Engineer: How does a small helical binder grip a surface that mixes charged, polar and greasy side chains? The target is a hemerythrin-like domain-containing protein from Flammeovirga, possibly just one domain of it.

Target sequence: MKRNENLIPLSHEHHHGLVFCHRLKKLNHTDQLTAVRYINDYYENHLRNHFTEEENTLAYLINDEKIKRRFLNDHNIISNIITNINITPSDVIEQGLALSQIINNHIRFEERILFPWLEENLSDKELFGIGNDLNVEVTEIEGHAFEPEFWEN

Starting minibinder: GQEALIAAIKEAIATGSALAGLRALIRAIIAANTEDEDEKPTLEEIQQILDLLKQLQERPKDNPEFSKLFSANMIEAIKIYQEELKEAEAQ

Here is the predicted structure of the unmutated complex.
Amino acid sequence: MKRNENLIPLSHEHHHGLVFCHRLKKLNHTDQLTAVRYINDYYENHLRNHFTEEENTLAYLINDEKIKRRFLNDHNIISNIITNINITPSDVIEQGLALSQIINNHIRFEERILFPWLEENLSDKELFGIGNDLNVEVTEIEGHAFEPEFWEN
Amino acid sequence: GQEALIAAIKEAIATGSALAGLRALIRAIIAANTEDEDEKPTLEEIQQILDLLKQLQERPKDNPEFSKLFSANMIEAIKIYQEELKEAEAQ
Repeated sequence: MKRNENLIPLSHEHHHGLVFCHRLKKLNHTDQLTAVRYINDYYENHLRNHFTEEENTLAYLINDEKIKRRFLNDHNIISNIITNINITPSDVIEQGLALSQIINNHIRFEERILFPWLEENLSDKELFGIGNDLNVEVTEIEGHAFEPEFWEN
Repeated sequence: GQEALIAAIKEAIATGSALAGLRALIRAIIAANTEDEDEKPTLEEIQQILDLLKQLQERPKDNPEFSKLFSANMIEAIKIYQEELKEAEAQ
């Protein structure tokens, strides 16, 4: 089944999220300051807006209590781990690996559970409303670089 | 099993180390959220982990870093994942 057109921008951002998860597994290839800077850069330039847009456009449409709790809880956990990385940056390599696993599992939850639920349970008008209200940029995929590219080492 | 994680939580409780507590909490979230069937905790293990994390959260107030690092929302996440596991096993 093809992803509903109105959700495609979110799925494109999930592709970047998976690249981020892959790179998080390589944090041991760089120093602590660079690792923390990378995580903060991704959060500030991509992840925070992705969560905000999802919460603003999707949360009130999710009528399944269990799906909604998991959706919101996963965002909270990810944000809490990033906060803890900034409080105790000496542990960034280990917390970055945890972040990689949790973000990956969250993306799988959204692609395999949440998005199919939305496609099955929302009207065409509601789905069009999501697509119309989303303020995410596909070009962010190609337009933001980070130096040094420690994942290449 | 989850014997190493359970031991790590008990050690964090015994030592009062805020960093050990944070590491144990994050490992517990990963364990509860794992999709790897070989690493998936049993319902009994998850309940024991939750009970121990509650004890860790109630450590004496002479270490305020526990409050800062040890969010109740992160323990609640493990409960949500436990509920998902219960539903999967009921099927």

Analyst: The site is mostly helical, with lysine and arginine at one end, acidic residues toward the other, and isoleucines among asparagines in between. The binder faces it mainly with its second and fourth helices. Every structure and outcome here is computed, and none is measured.

Engineer: Each variant mutates the running best, initially the starting binder. What does E84G do in helix 4, where Glu84 forms a salt bridge with target Arg70?

Analyst: It is predicted to destabilize the complex greatly. Glycine makes no lasting contact, and gains elsewhere, such as binder Ile26 reaching target Ile81, do not compensate. The lost charge pair probably matters, and glycine also tends to loosen helices.

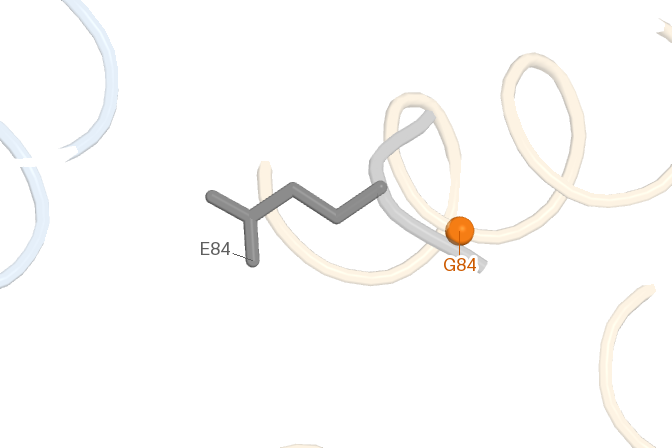
E84G with the old binder overlaid on the new pose, in the close-up colours of gray for the old side chain, orange for the new and blue for target residues, though none is near enough to draw here. The close-ups each come from a single predicted structure, whose polar contacts are dashed; the description keeps to bonds found in a majority of the models.

Engineer: And Q82M? Binder Gln82, also in helix 4, has no regular partner on the target.

Analyst: The variant is about as likely to bind, by the model. Methionine finds no partner either, so this position probably contributes little to the interface. Gln82 stays.

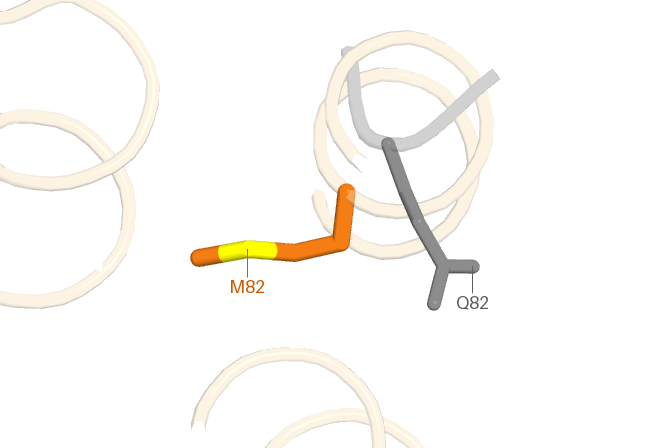
Q82M, with no target residue near enough to draw.

Engineer: In helix 2, binder Leu22 rests against target Asn84. What happens with L22A?

Analyst: Binding becomes much less likely, by the model. Alanine loses touch with the target, which suggests that leucine's length and nonpolar bulk help fill the space between the proteins.

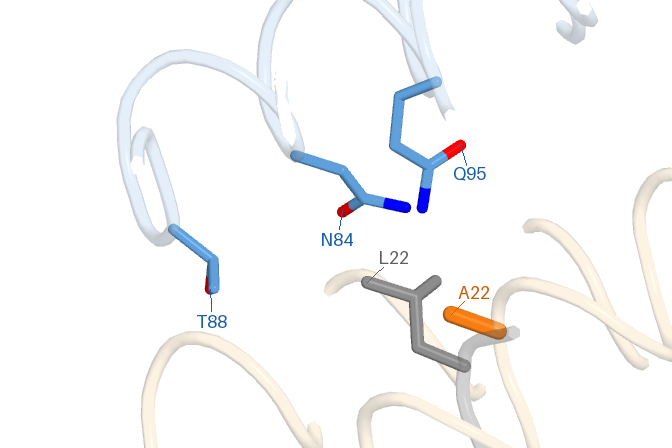
L22A beside target Asn84, Thr88 and Gln95.

Engineer: Binder Glu83, in helix 4, pairs with target Arg69. How does E83T compare?

Analyst: It is predicted to destabilize the complex. Threonine only grazes Arg69. Being short and neutral, it presumably cannot replace a long acidic side chain next to arginine.

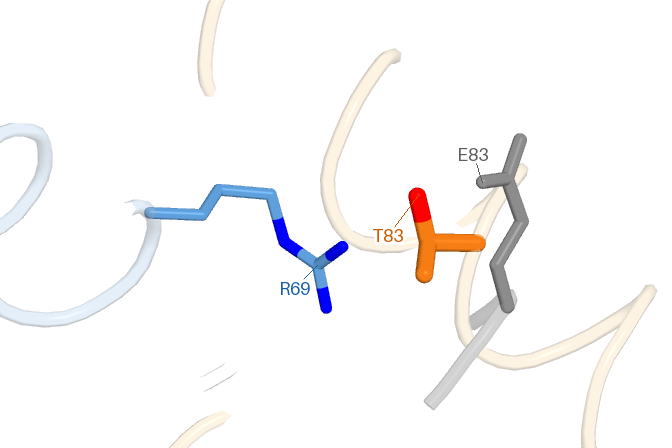
E83T near target Arg69, with the old binder overlaid on the new pose.

Engineer: Binder Glu76, on the same helix, also has a salt bridge to target Arg69. What about E76F?

Analyst: This mutation is predicted to stabilize the complex and becomes the running best. The ring lies against target Asn73, Asn76 and Ile77, while binder Phe66 picks up target Asn84. Covering that patch seems worth more than an exposed charge pair, which must compete with water. Other binder residues have different partners in this design: Glu84 pairs with target Lys66, and Asn33 meets target Arg70.

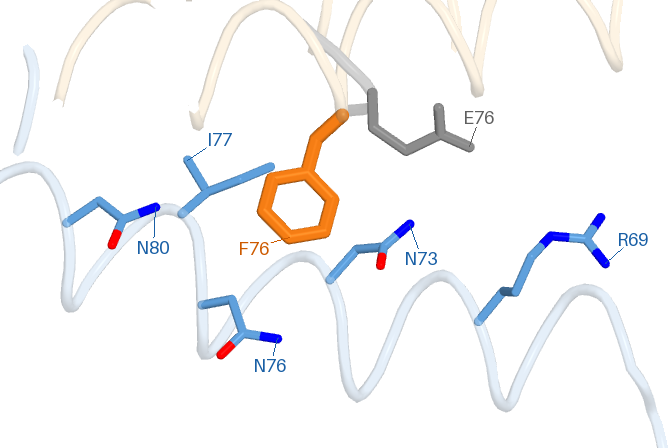
E76F with target Arg69, Asn73, Asn76, Ile77 and Asn80.

Engineer: So binder Asn33, in helix 2, now nestles against target Arg70 and shares a backbone hydrogen bond with it. What does N33M do?

Analyst: A large destabilization is predicted. Methionine keeps both interactions and adds target Ile77, so the local contacts do not explain it. Farther up the helix, binder Leu19 loses target Glu94, and binder Leu22 loses target Gln95 and Ala98. The replacement may disturb how the whole helix sits.

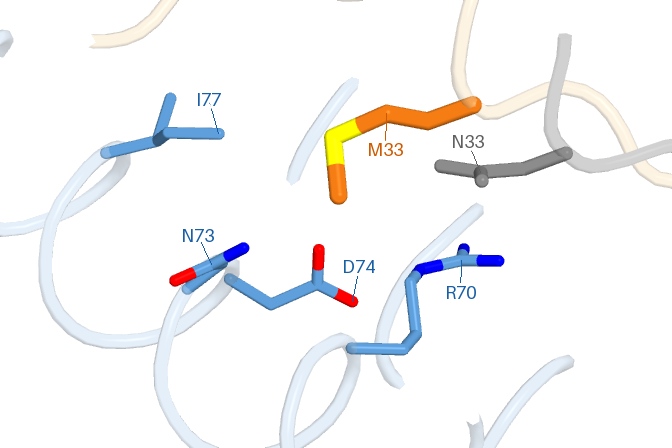
N33M with target Arg70, Asn73, Asp74 and Ile77.

Engineer: How does E84F fare, given binder Glu84's salt bridge with target Lys66?

Analyst: The variant is far less likely to bind, by the model. This ring finds no stable contact, and binder Asn73 loses its hydrogen bond to the backbone of target Ile77. Phenylalanine has no charge to offer the lysine, which is the likely problem.

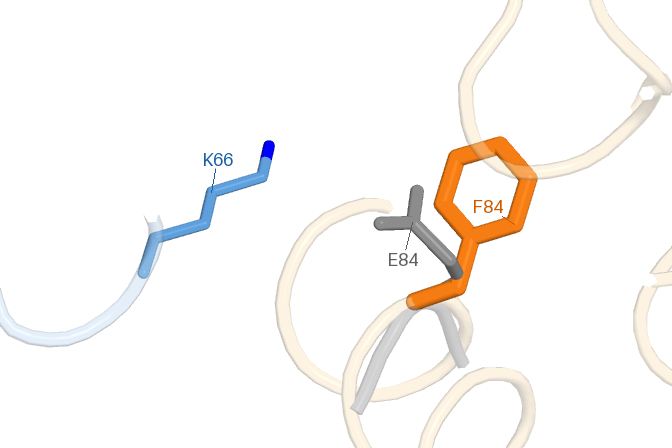
E84F near target Lys66.

Engineer: Take N33V, again replacing the binder asparagine that sits against target Arg70.

Analyst: It is predicted to destabilize the complex severely. No reliable binding arrangement emerges, so its contacts cannot be interpreted. Valine and methionine differ in shape but are both nonpolar, hinting that this position prefers asparagine's compact polar group.

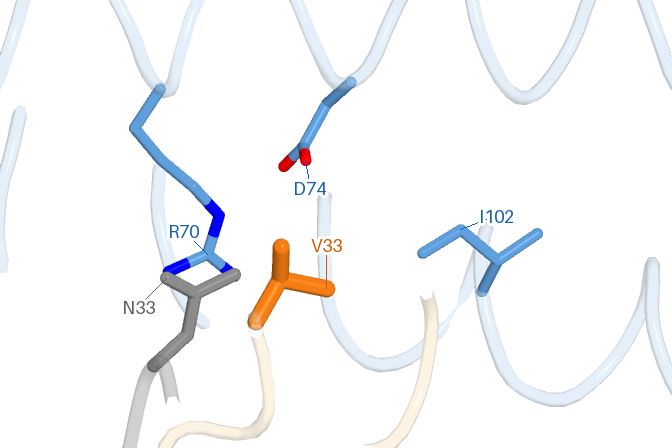
N33V with target Arg70, Asp74 and Ile102.

Engineer: E84Y puts a ring with a hydroxyl in place of the binder glutamate paired with target Lys66. What follows?

Analyst: By the model, binding is much less likely. Tyrosine settles on no partner, binder Asn73 loses its hydrogen bond to target Ile77, and binder Glu83 leaves target Arg69. A hydroxyl on a bulky ring appears to be no substitute for a carboxylate.

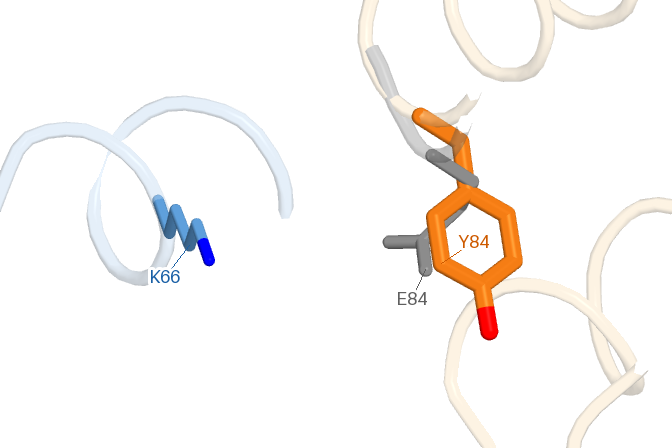
E84Y near target Lys66.

Engineer: In the running best, binder Glu83 lies against target Arg69 without a steady salt bridge. What of E83M?

Analyst: The complex is predicted to be strongly destabilized. Methionine does not hold Arg69, the binder shifts, and its Leu19 and Leu22 lose contacts. Threonine and methionine both remove the charge, so attraction to this basic area may matter even without a fixed pair.

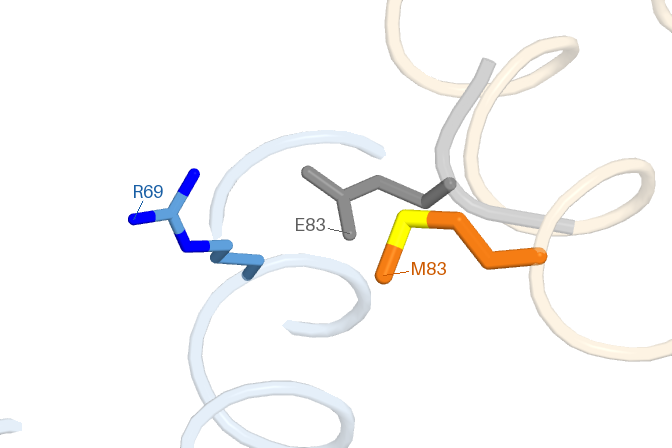
E83M near target Arg69.

Engineer: Binder Leu69, early in helix 4, touches target Thr83 and Asn84. What does L69P do?

Analyst: It makes binding more likely, by the model, so the running best now carries E76F+L69P. Proline fits against target Asn80, Thr83 and Ile87. Binder Ser67 gains a hydrogen bond to target Asn84 as binder Phe66 leaves it, and binder Ile26 and Ile30 reach target Ala98 and Ile102, respectively. Proline disrupts the middle of a helix but often suits its start, where it may steady the backbone while supplying a compact nonpolar surface.

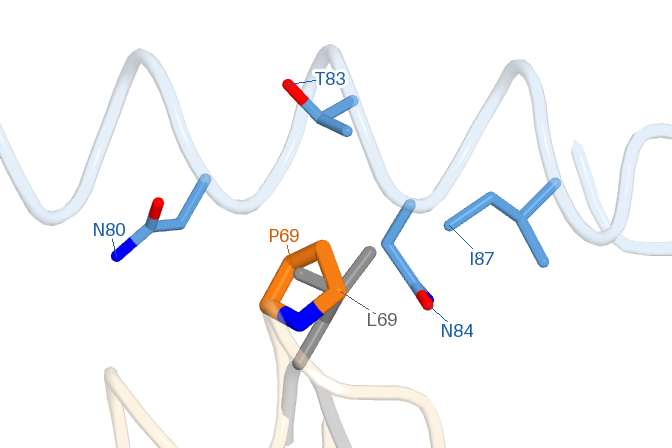
L69P with target Asn80, Thr83, Asn84 and Ile87.

Engineer: Binder Ile30, in helix 2, now contacts target Gln101, Ile102 and Asn105. How about I30V?

Analyst: That is predicted to destabilize the complex. Valine retains only Asn105. The backbone hydrogen bond from binder Asn33 to target Arg70 also goes, as does the bridge from binder Glu84 to target Lys66. Isoleucine's extra carbon probably provides the reach to seat this helix.

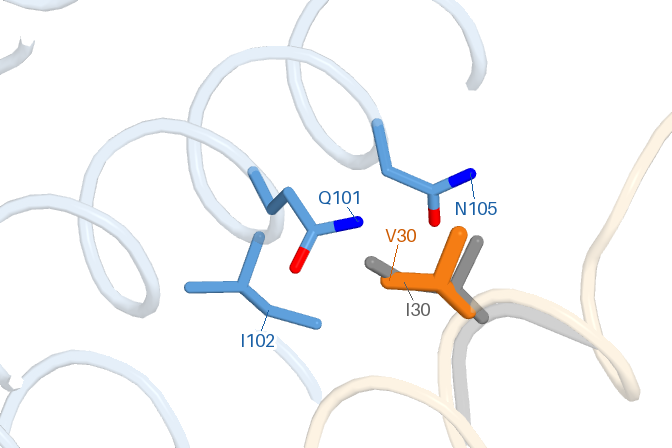
I30V with target Gln101, Ile102 and Asn105.

Engineer: One turn away, binder Ile26 sits against target Ile81 and Ala98. What does I26L change?

Analyst: Predicted stability is essentially unchanged. Leucine keeps both partners and adds target Gln95, while binder Arg23 moves its salt bridge from target Glu94 to Asp91. The spot seems to accept either shape of a similarly sized hydrophobic residue. Ile26 stays.

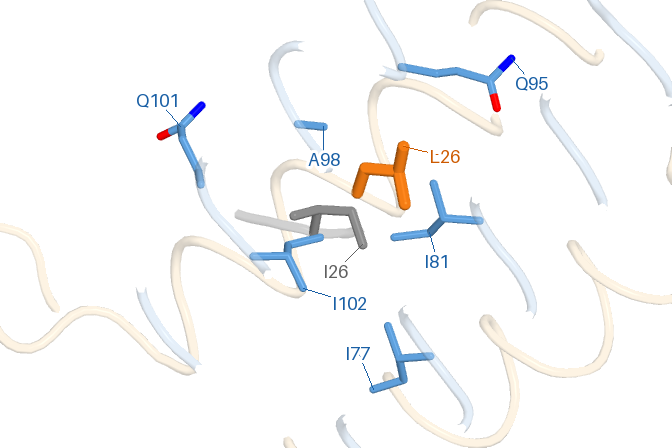
I26L with target Ile77, Ile81, Gln95, Ala98, Gln101 and Ile102.

Engineer: And L22R, with binder Leu22 currently against target Gln95?

Analyst: This variant is less likely to bind, by the model. Arginine contacts target Thr88 and forms a salt bridge with target Asp91, but binder Leu19, Ile30 and Asn33 each give up an interaction. Together with the alanine result, this suggests that leucine's nonpolar fit is worth more here than an added charge pair.

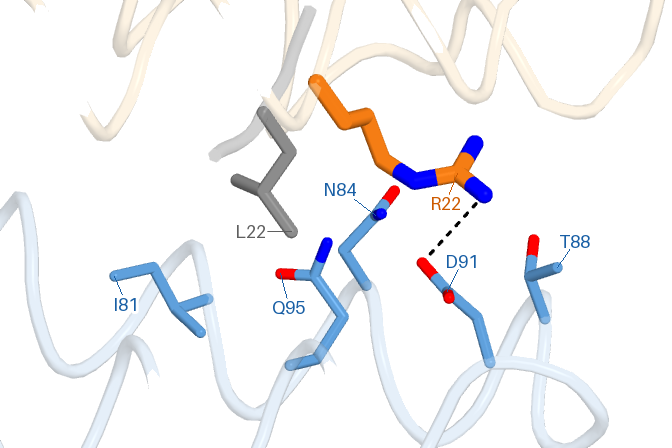
L22R with target Ile81, Asn84, Thr88, Asp91 and Gln95.

Engineer: What happens when E84N replaces the binder's salt bridge partner for target Lys66 with a shorter, neutral amide?

Analyst: The prediction is a destabilized complex. Asparagine touches Lys66 and hydrogen-bonds to its backbone and to target Arg69, but the binder moves and helix 2 exchanges contacts. The penalty is milder than those for glycine or the aromatics in earlier backgrounds, so hydrogen bonds may recover part of what the charge supplies.

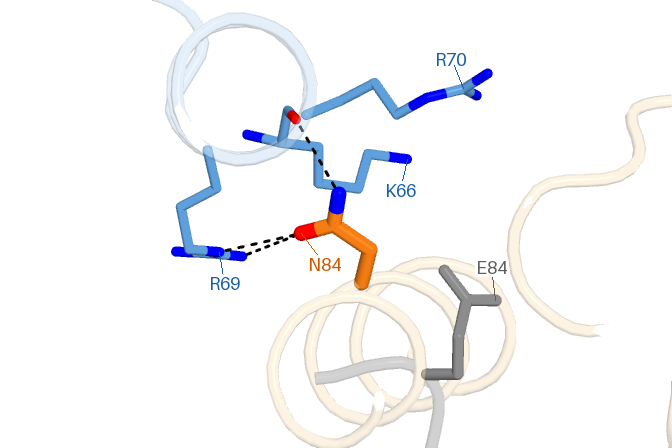
E84N with target Lys66, Arg69 and Arg70, the old binder overlaid on the new pose.

Engineer: Binder Pro69 lies against target Asn80, Thr83 and Ile87. How does P69S do?

Analyst: It is predicted to destabilize the complex sharply. Serine keeps none of those contacts, and the binder repositions. Leucine and proline both present nonpolar surface to the target, whereas serine probably offers too little and also lacks proline's rigidity.

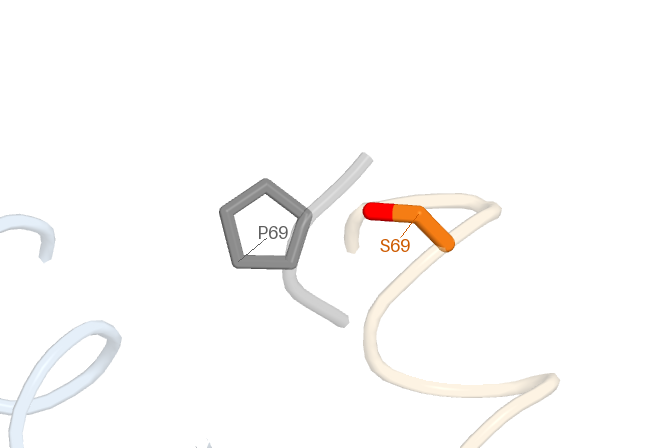
P69S with the old binder overlaid on the new pose and no target residue near enough to draw.

Engineer: Binder Phe76 covers target Asn73, Asn76 and Ile77. What does F76Y do?

Analyst: By the model, it is neither clearly more nor less likely to bind. Tyrosine covers the same patch and adds a hydrogen bond to target Asn76. The ring probably does the work, with the new bond roughly repaying the hydroxyl's lost contact with water. Phe76 stays.

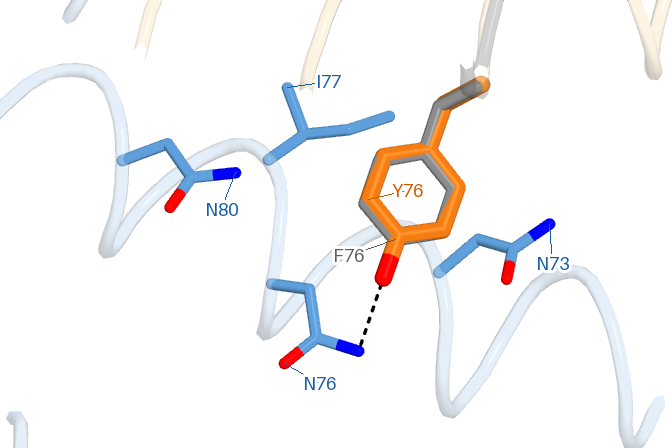
F76Y with target Asn73, Asn76, Ile77 and Asn80.

Engineer: Which design comes out best overall?

Analyst: The one carrying E76F+L69P. By the model, it is far more likely to bind than the starting binder, and its interface is predicted with confidence.

Final sequence: GQEALIAAIKEAIATGSALAGLRALIRAIIAANTEDEDEKPTLEEIQQILDLLKQLQERPKDNPEFSKPFSANMIFAIKIYQEELKEAEAQ

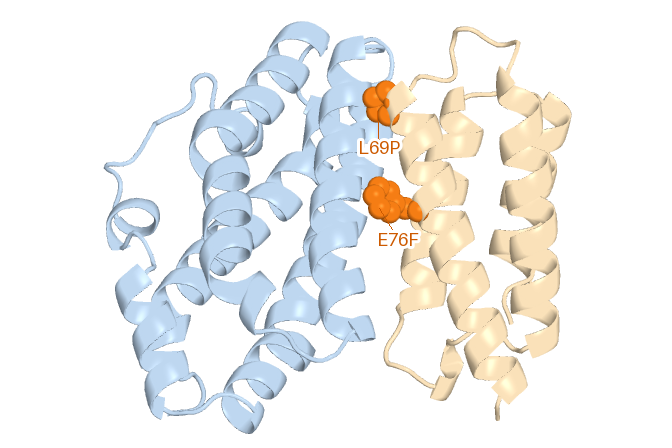
The final complex, with the target pale blue, the binder pale orange and the side chains that differ from the start as orange spheres.

Engineer: What does this target want from a binder?

Analyst: On binder helix 4, the predictions favor proline at 69 against target Asn80, Thr83 and Ile87, and phenylalanine or tyrosine at 76 over target Asn73, Asn76 and Ile77. They favor glutamates at binder positions 83 and 84, facing target Arg69 and Lys66. Binder Ser67, Asn73 and Glu87 add polar contacts, though no variant tests them.

On binder helix 2, they favor leucine at 22 by target Gln95, isoleucine or leucine at 26 by target Ile81 and Ala98, isoleucine at 30 reaching target Ile102, and asparagine at 33 beside target Arg70.

They argue against shrinking the binder's nonpolar side chains to alanine at 22, valine at 30 or serine at 69, and against arginine at 22, nonpolar replacements at 33 or neutral ones at 83 and 84. The predicted preference is for charge facing the target's basic end and close nonpolar packing along the middle, where an extra salt bridge or hydrogen bond need not help.